# Substitutions in a nanobody against a winged helix-turn-helix protein

The target was a winged helix-turn-helix domain-containing protein from Nitrosomonadales.

Target sequence, possibly a single domain: MEKIKPISQRLRLLELVRLQPFTTLDARRMGIMNPAQRISELCKQGHPIDTIKTWRTDERGHAHYVAMYVWNPQQKRQGELWN

Starting nanobody, numbered sequentially along its chain: EVQLVESGGGLVQTGDSLRLSCAASGSTSGIPTMAWFRQAPGKQRELVARVNDAGITFYADFAKVRFTISRDTAKQTVYLQMSSLRPEDTAVYYCAVVQNFQVYWGQGTQVTVSS

Modelled complex:
Amino acid sequence: MEKIKPISQRLRLLELVRLQPFTTLDARRMGIMNPAQRISELCKQGHPIDTIKTWRTDERGHAHYVAMYVWNPQQKRQGELWN
Amino acid sequence: EVQLVESGGGLVQTGDSLRLSCAASGSTSGIPTMAWFRQAPGKQRELVARVNDAGITFYADFAKVRFTISRDTAKQTVYLQMSSLRPEDTAVYYCAVVQNFQVYWGQGTQVTVSS
């Protein structure tokens, strides 16, 4: 089994999140087993990624409360909205 | 693997229009997102627009008024209609698609807008 370095995982997730939202389940299908840590690292680098907790139904019909990651280039204004 | 071929770039004058095309071929099933990026000399590659398989679009602020993205799902081809071109639109334009949660890139097509 190939090991994928965290730098490569961050780049793959960054490329993807700019194009479409994805959940932690989707990232695990990519072989990225700790996507929350990779996204946290990208956010520390200044990338405007929102985390939205939401329900998703899997293929067996089970609902999961999962993180969904969304590109939001207006992110610095969101802190004002939460006040 | 999916292969991407961009076309439609060239040298044009300020105020002109161009239509870029990008055809996906090879293993083309399961392409939920197609997109255009651009990279001007000395700048980072930036998203221009994207469109999903339901036809829902997103545009960068600079592109909202002057550019239109569309896709032909049967041909797995994405287009970028660019209008009212300005010298600051000069860049290499790249097609991108998502397949199996991986991003694939075309080779790029040069757009040069003279004053």

All structures and effects on binding were computed, not measured.

## 1. Binder position 101

Glutamine in place of Phe101 gave a far poorer predicted binder. The CDR3 phenylalanine had rested against target Leu16, Asp26 and Met30, whereas the mutant could not be placed reliably. A polar amide was probably a bad match for this largely hydrophobic patch. The starting design remained the template, the best design so far and the basis for the next mutant.

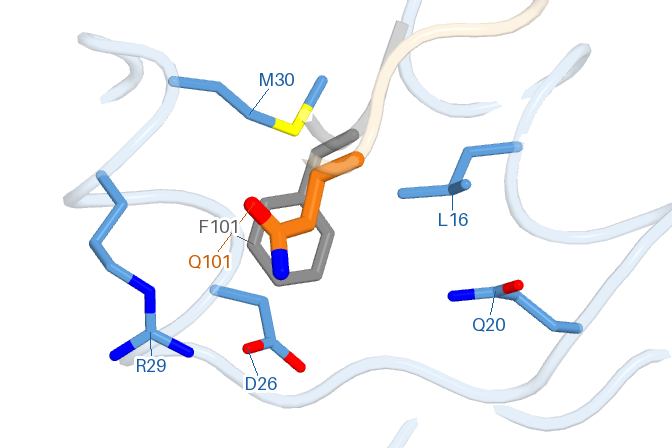
Glutamine (new, orange) in place of Phe101 (old, gray), with target Leu16, Asp26 and Met30 (blue). These views use one predicted model apiece and draw its polar contacts as dashes; some don't hold up in repeat predictions, and the text doesn't count them.

## 2. Binder positions 33 and 98

Isoleucine in place of Thr33, with leucine in place of Val98, was expected to reduce affinity. Thr33 in CDR1 had touched target Leu19 and hydrogen-bonded to Gln20, while Val98 in CDR3 lay against target Leu16, Leu19 and Gln20. No dependable complex emerged. The larger side chains may have crowded this shared surface, and neither was kept.

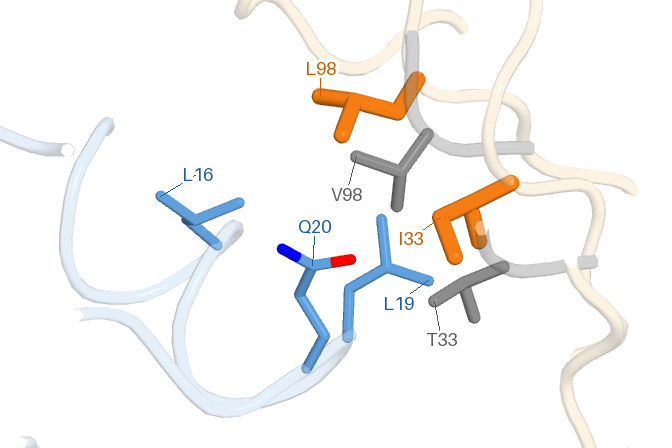
Isoleucine in place of Thr33 and leucine in place of Val98, with target Leu16, Leu19 and Gln20.

## 3. Binder positions 50 and 57

Lysine in place of Arg50 and isoleucine in place of Thr57, both in CDR2, made a better predicted binder, which became the template. Lys50 still lay against target Leu19, but hydrogen-bonded to the backbone of Arg18, whereas arginine had bonded to that of Leu19. Binder Val103 and Trp105 gained contacts with target Leu16 and Glu15, respectively. Position 57 made no lasting contact before or after, so lysine seemed the likelier contributor, although it was not tested alone.

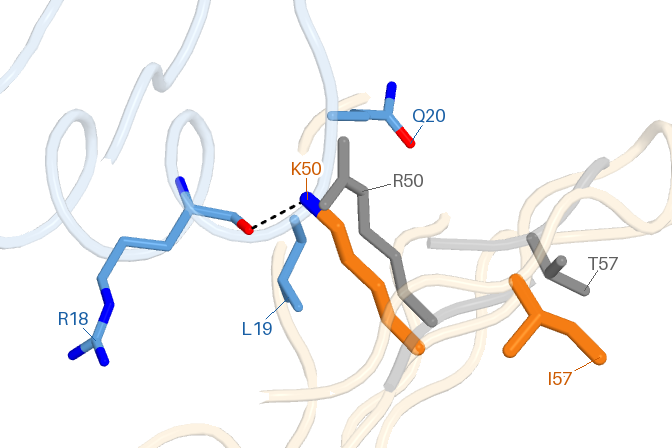
Lysine in place of Arg50 and isoleucine in place of Thr57, with target Arg18 and Leu19.

## 4. Binder positions 29 and 50

Leucine in place of Ser29, with arginine in place of Lys50, was predicted to be damaging, so the template stood. Neither residue at CDR1 position 29 engaged the target steadily, while Arg50 returned its hydrogen bond to the target's Leu19 backbone. This again suggested that lysine's compact amino group suited the site better than arginine's broad guanidinium.

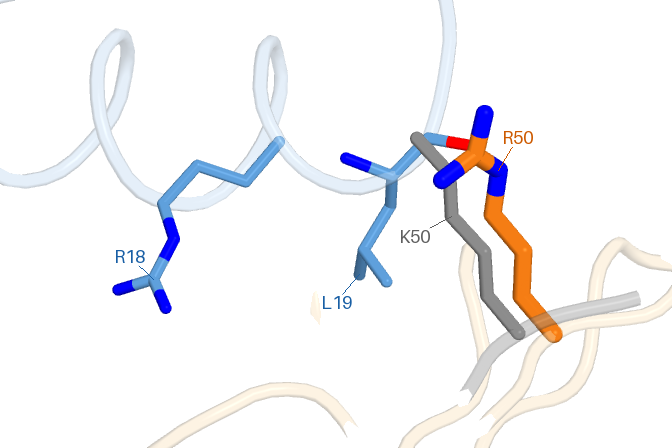
Arginine in place of Lys50, with target Arg18 and Leu19.

## 5. Binder positions 33, 58 and 98

Serine in place of Thr33, tryptophan in place of Phe58 and glycine in place of Val98 produced a poorer predicted binder. In CDR2, Phe58 had only grazed target Pro73, whereas Trp58 lay against both Pro73 and Trp82. The nanobody shifted, gaining further contacts, and Ser33 hydrogen-bonded to the target's Leu19 backbone instead of Gln20. However, Gly98 scarcely reached the target, and framework Phe37 lost target Leu19. The lost hydrophobic packing plausibly outweighed the gains, and the mutant was dropped.

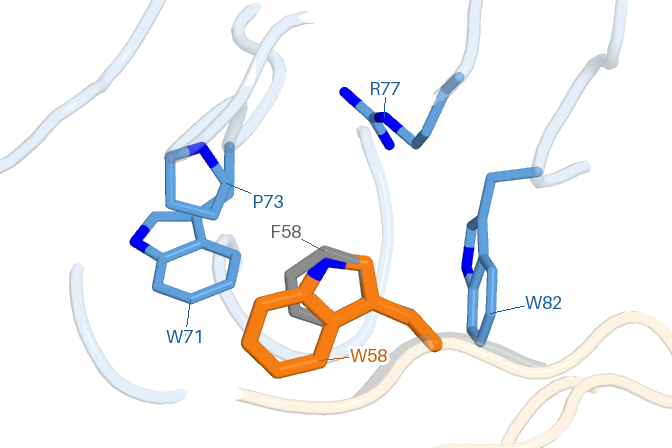
Tryptophan in place of Phe58, with target Pro73 and Trp82 and the old binder overlaid on the new pose.

## 6. Binder position 33

Valine in place of Thr33 was predicted to be tolerated, leaving the template unchanged. Similar in shape but lacking the hydroxyl, valine kept the contact with target Leu19 and lost the hydrogen bond to Gln20. That bond appeared dispensable, though a new one from binder Lys50 to the target's Leu19 backbone may have compensated.

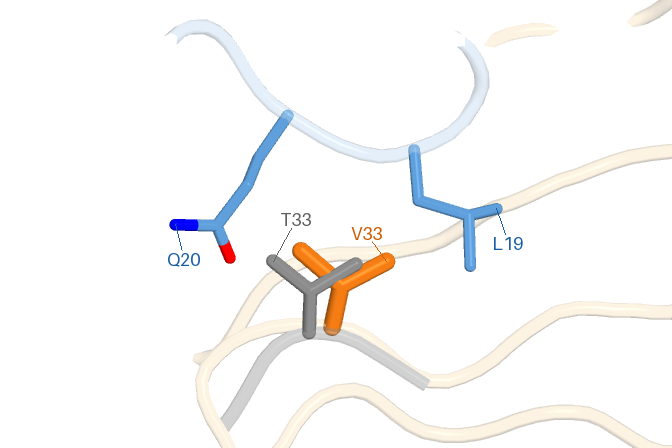
Valine in place of Thr33, with target Leu19 and Gln20.

## 7. Binder positions 50 and 101

Glutamate in place of Lys50, with tryptophan in place of Phe101, was expected to reduce affinity sharply and was discarded. The nanobody moved to another site: Glu50 formed a salt bridge with target Arg56 and hydrogen bonds with target Thr57, while Trp101 met target Trp55 and Tyr65. Glutamate's inability to donate lysine's hydrogen bond, tryptophan's bulk, or both may have disfavored the original site.

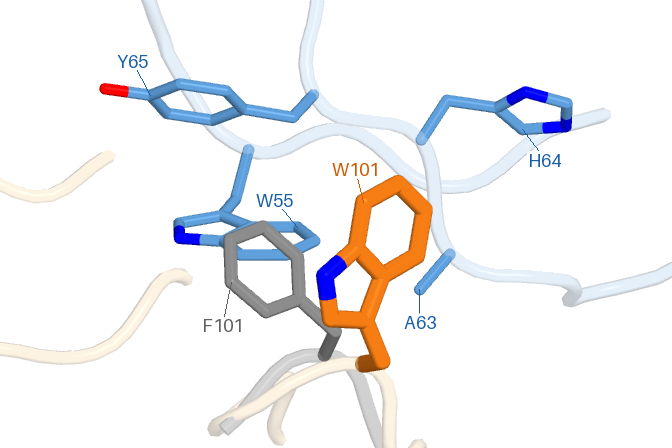
Tryptophan in place of Phe101, with target Trp55 and Tyr65 and the old binder overlaid on the new pose.

## 8. Binder positions 33 and 58

A far poorer predicted binder resulted from leucine in place of Thr33 and tyrosine in place of Phe58. Leu33 retained target Leu19 without the Gln20 bond, Tyr58 had no stable partner, and binder Lys50 added a bond to the target's Leu19 backbone. These modest changes did not explain so large a decline. Neither substitution was kept.

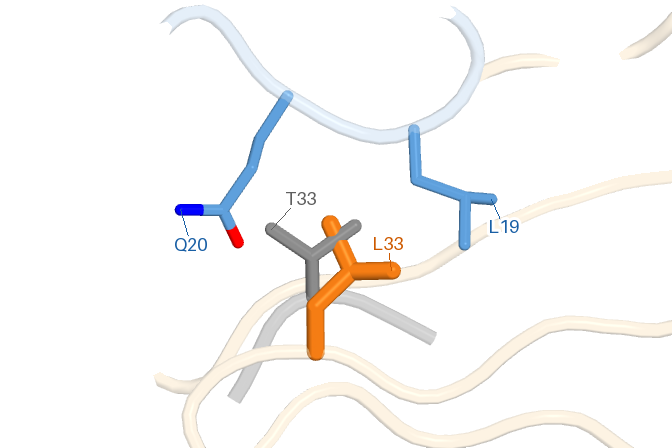
Leucine in place of Thr33, with target Leu19 and Gln20.

## 9. Binder positions 101 and 103

Isoleucine in place of Phe101, with leucine in place of Val103, was predicted to be severely damaging and was rejected. In the template's CDR3, Phe101 covered target Leu16, Phe22, Asp26 and Met30, and Val103 touched target Glu15, Leu16 and Leu19. The mutant found no convincing orientation. Both replacements were hydrophobic, suggesting that shape also mattered at one or both positions.

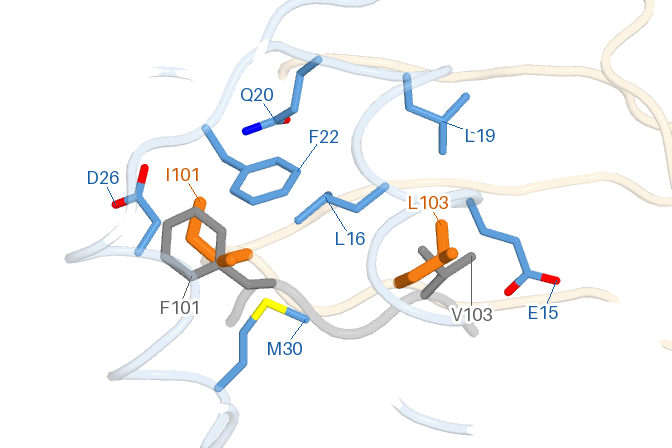
Isoleucine in place of Phe101 and leucine in place of Val103, with target Glu15, Leu16, Leu19 and Met30.

## 10. Binder positions 98 and 103

Tyrosine in place of Val98 and asparagine in place of Val103 yielded a much poorer predicted binder, with no reliable placement. Both valines had contacted target Leu16 and Leu19, where a bulky ring could clash and an amide would be costly to bury. The template kept its valines.

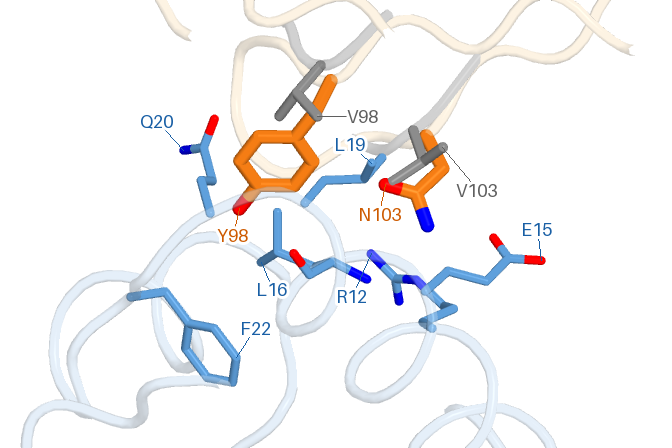
Tyrosine in place of Val98 and asparagine in place of Val103, overlaid on the earlier pose, with target Leu16 and Leu19.

## 11. Binder positions 33 and 103

With tyrosine in place of Thr33 and alanine in place of Val103, affinity was expected to fall steeply. Both original residues had touched target Leu19, and the mutant's position was uncertain. Tyrosine may have overfilled one space while alanine underfilled the other. The template stood.

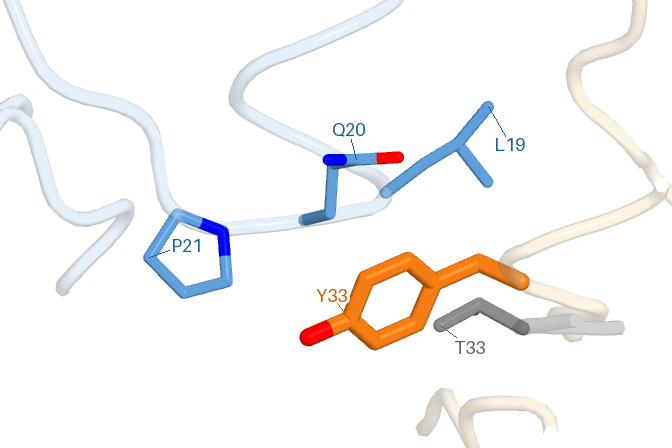
Tyrosine in place of Thr33, with target Leu19, Gln20 and Pro21.

## 12. Binder positions 98 and 101

Leucine in place of Val98, with arginine in place of Phe101, was predicted to be highly damaging and was set aside. Both positions had contacted target Leu16, but no trustworthy complex now formed. A charge on the hydrophobic patch was one plausible cause; another was Leu98, shared with mutant 2.

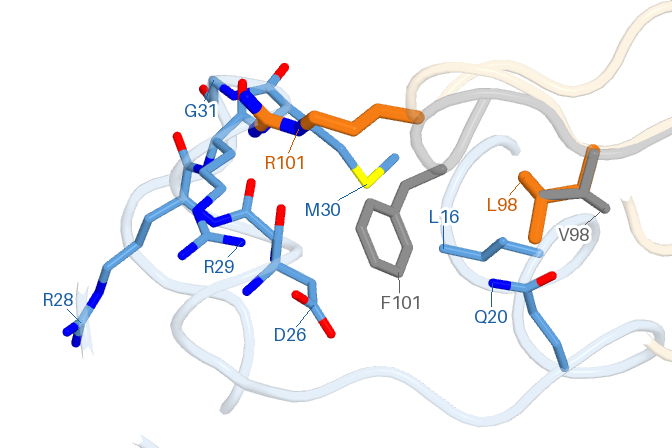
Leucine in place of Val98 and arginine in place of Phe101, overlaid on the earlier pose, with target Leu16, Asp26 and Met30.

## 13. Binder position 58

Arginine in place of Phe58 was predicted to be tolerated but was not adopted. It traded a glancing contact with target Pro73 for packing against Trp82. Arginine often pairs well with aromatic rings, yet this brought no clear gain.

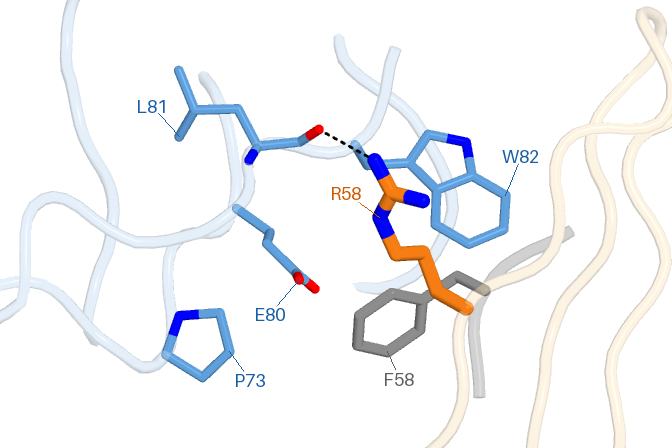
Arginine in place of Phe58, with target Pro73, Glu80 and Trp82.

## 14. Binder position 101

Leucine in place of Phe101 was expected to enhance affinity, and this mutant became the template. Leu101 kept the contacts with target Leu16, Asp26 and Met30 but gave up Phe22. The contacts alone did not explain the improvement; perhaps leucine fitted the patch more comfortably than a rigid ring while remaining hydrophobic.

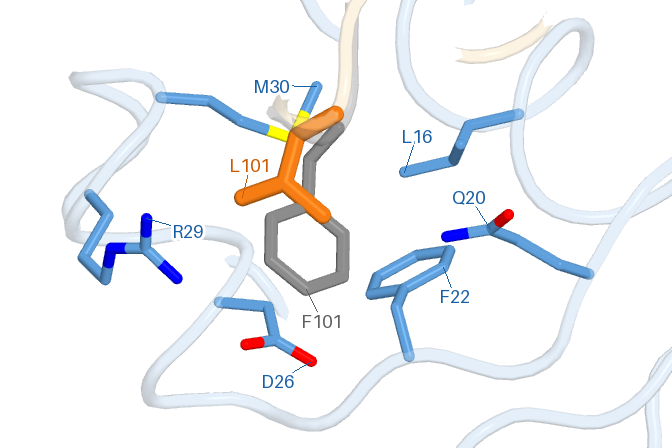
Leucine in place of Phe101, with target Leu16, Phe22, Asp26 and Met30.

## 15. Binder position 58

Arginine in place of Phe58, now alongside Leu101, left predicted binding about the same and was not retained. Where phenylalanine had brushed target Pro73, arginine touched Trp82 and formed a salt bridge with Glu80. The cost of stripping water from both charges may have offset their attraction.

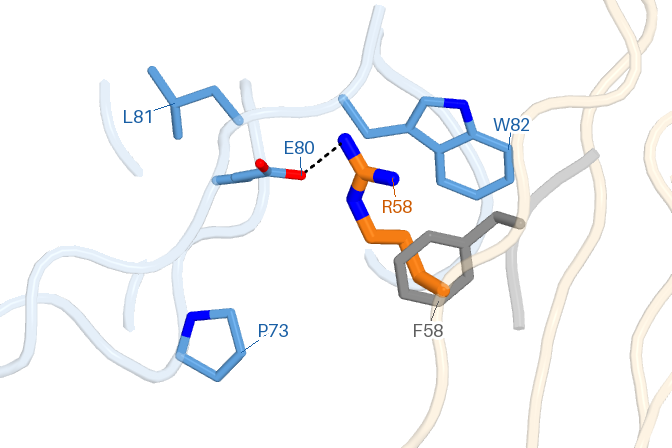
Arginine in place of Phe58, with target Glu80, Leu81 and Trp82.

## 16. Binder positions 33, 56 and 58

Isoleucine in place of Thr33, glutamate in place of Ile56 and arginine in place of Phe58 were together predicted to be advantageous, and all entered the template. Ile33 lost the bond to target Gln20 but spanned Leu19 and Trp82. CDR2 position 56, previously without a steady partner, also reached Trp82. Arg58 formed a salt bridge with target Glu80, hydrogen-bonded to the Trp82 backbone, and lay against Trp82 and Asn83. Binder Val98 lost target Gln20. Surrounding Trp82 plausibly supplied a second anchor, though no single substitution could be credited.

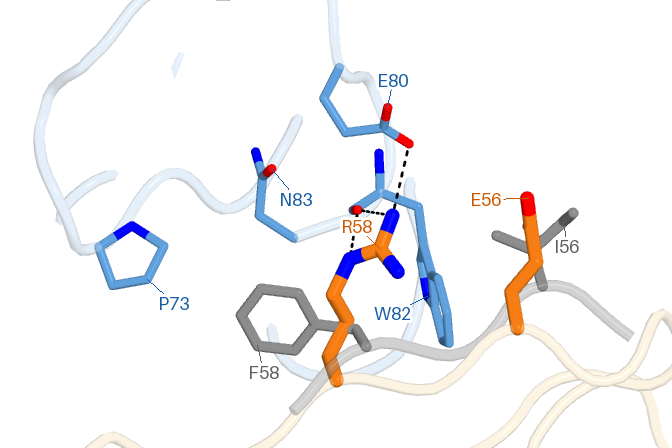
Glutamate in place of Ile56 and arginine in place of Phe58, with target Glu80, Trp82 and Asn83.

## 17. Binder position 50

Phenylalanine in place of Lys50 made a far poorer predicted binder, lacking a well-defined complex, so lysine stayed. Lys50 had touched target Leu19 and Trp82 while hydrogen-bonding to the Arg18 backbone. Phenylalanine could not supply that bond and may have been too wide.

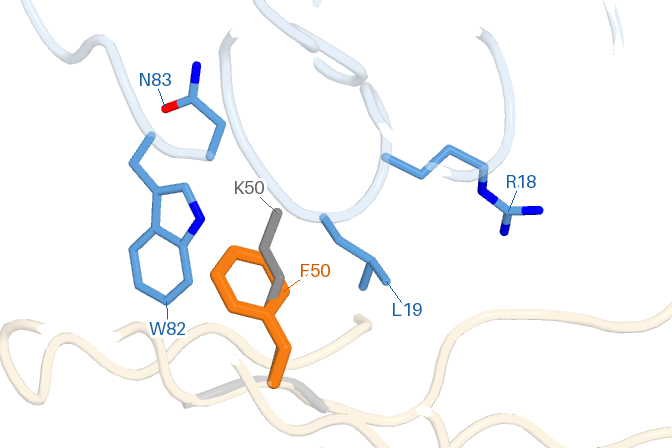
Phenylalanine in place of Lys50, overlaid on the earlier pose, with target Arg18, Leu19 and Trp82.

## What the predictions favored

Mutant 16 was the best overall and a far better predicted binder than the start, having acquired Ile33, Lys50, Glu56, Ile57, Arg58 and Leu101.

Final sequence: EVQLVESGGGLVQTGDSLRLSCAASGSTSGIPIMAWFRQAPGKQRELVAKVNDAGEIRYADFAKVRFTISRDTAKQTVYLQMSSLRPEDTAVYYCAVVQNLQVYWGQGTQVTVSS

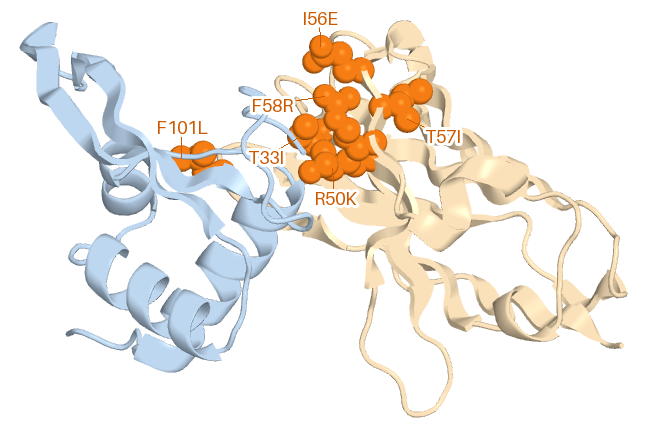
The final complex, with the target pale blue, the binder pale orange and side chains that differ from the start as orange spheres.

The predictions favored close hydrophobic packing on the target's helical Leu16, Leu19 and Met30, supplied by binder Phe37, Val98, Val103 and Leu101, with leucine preferred over phenylalanine at 101. Binder position 50 did best with lysine, combining a slender chain with a hydrogen bond to the target backbone. Position 33 accepted the β-branched threonine and valine, and isoleucine in the final combination.

On the target's loops, the favored arrangement gathered binder Ile33, Lys50, Asn52, Glu56 and Arg58 around Trp82, with Arg58 paired to target Glu80 and framework Asp61 bonded to target Gln74.

The predictions argued against glutamine at binder position 101 and phenylalanine at 50. On the weaker evidence of combined substitutions, they also disfavored charge or extra bulk at 101, glutamate at 50, leucine or tyrosine at 33, and every replacement tried for Val98 or Val103.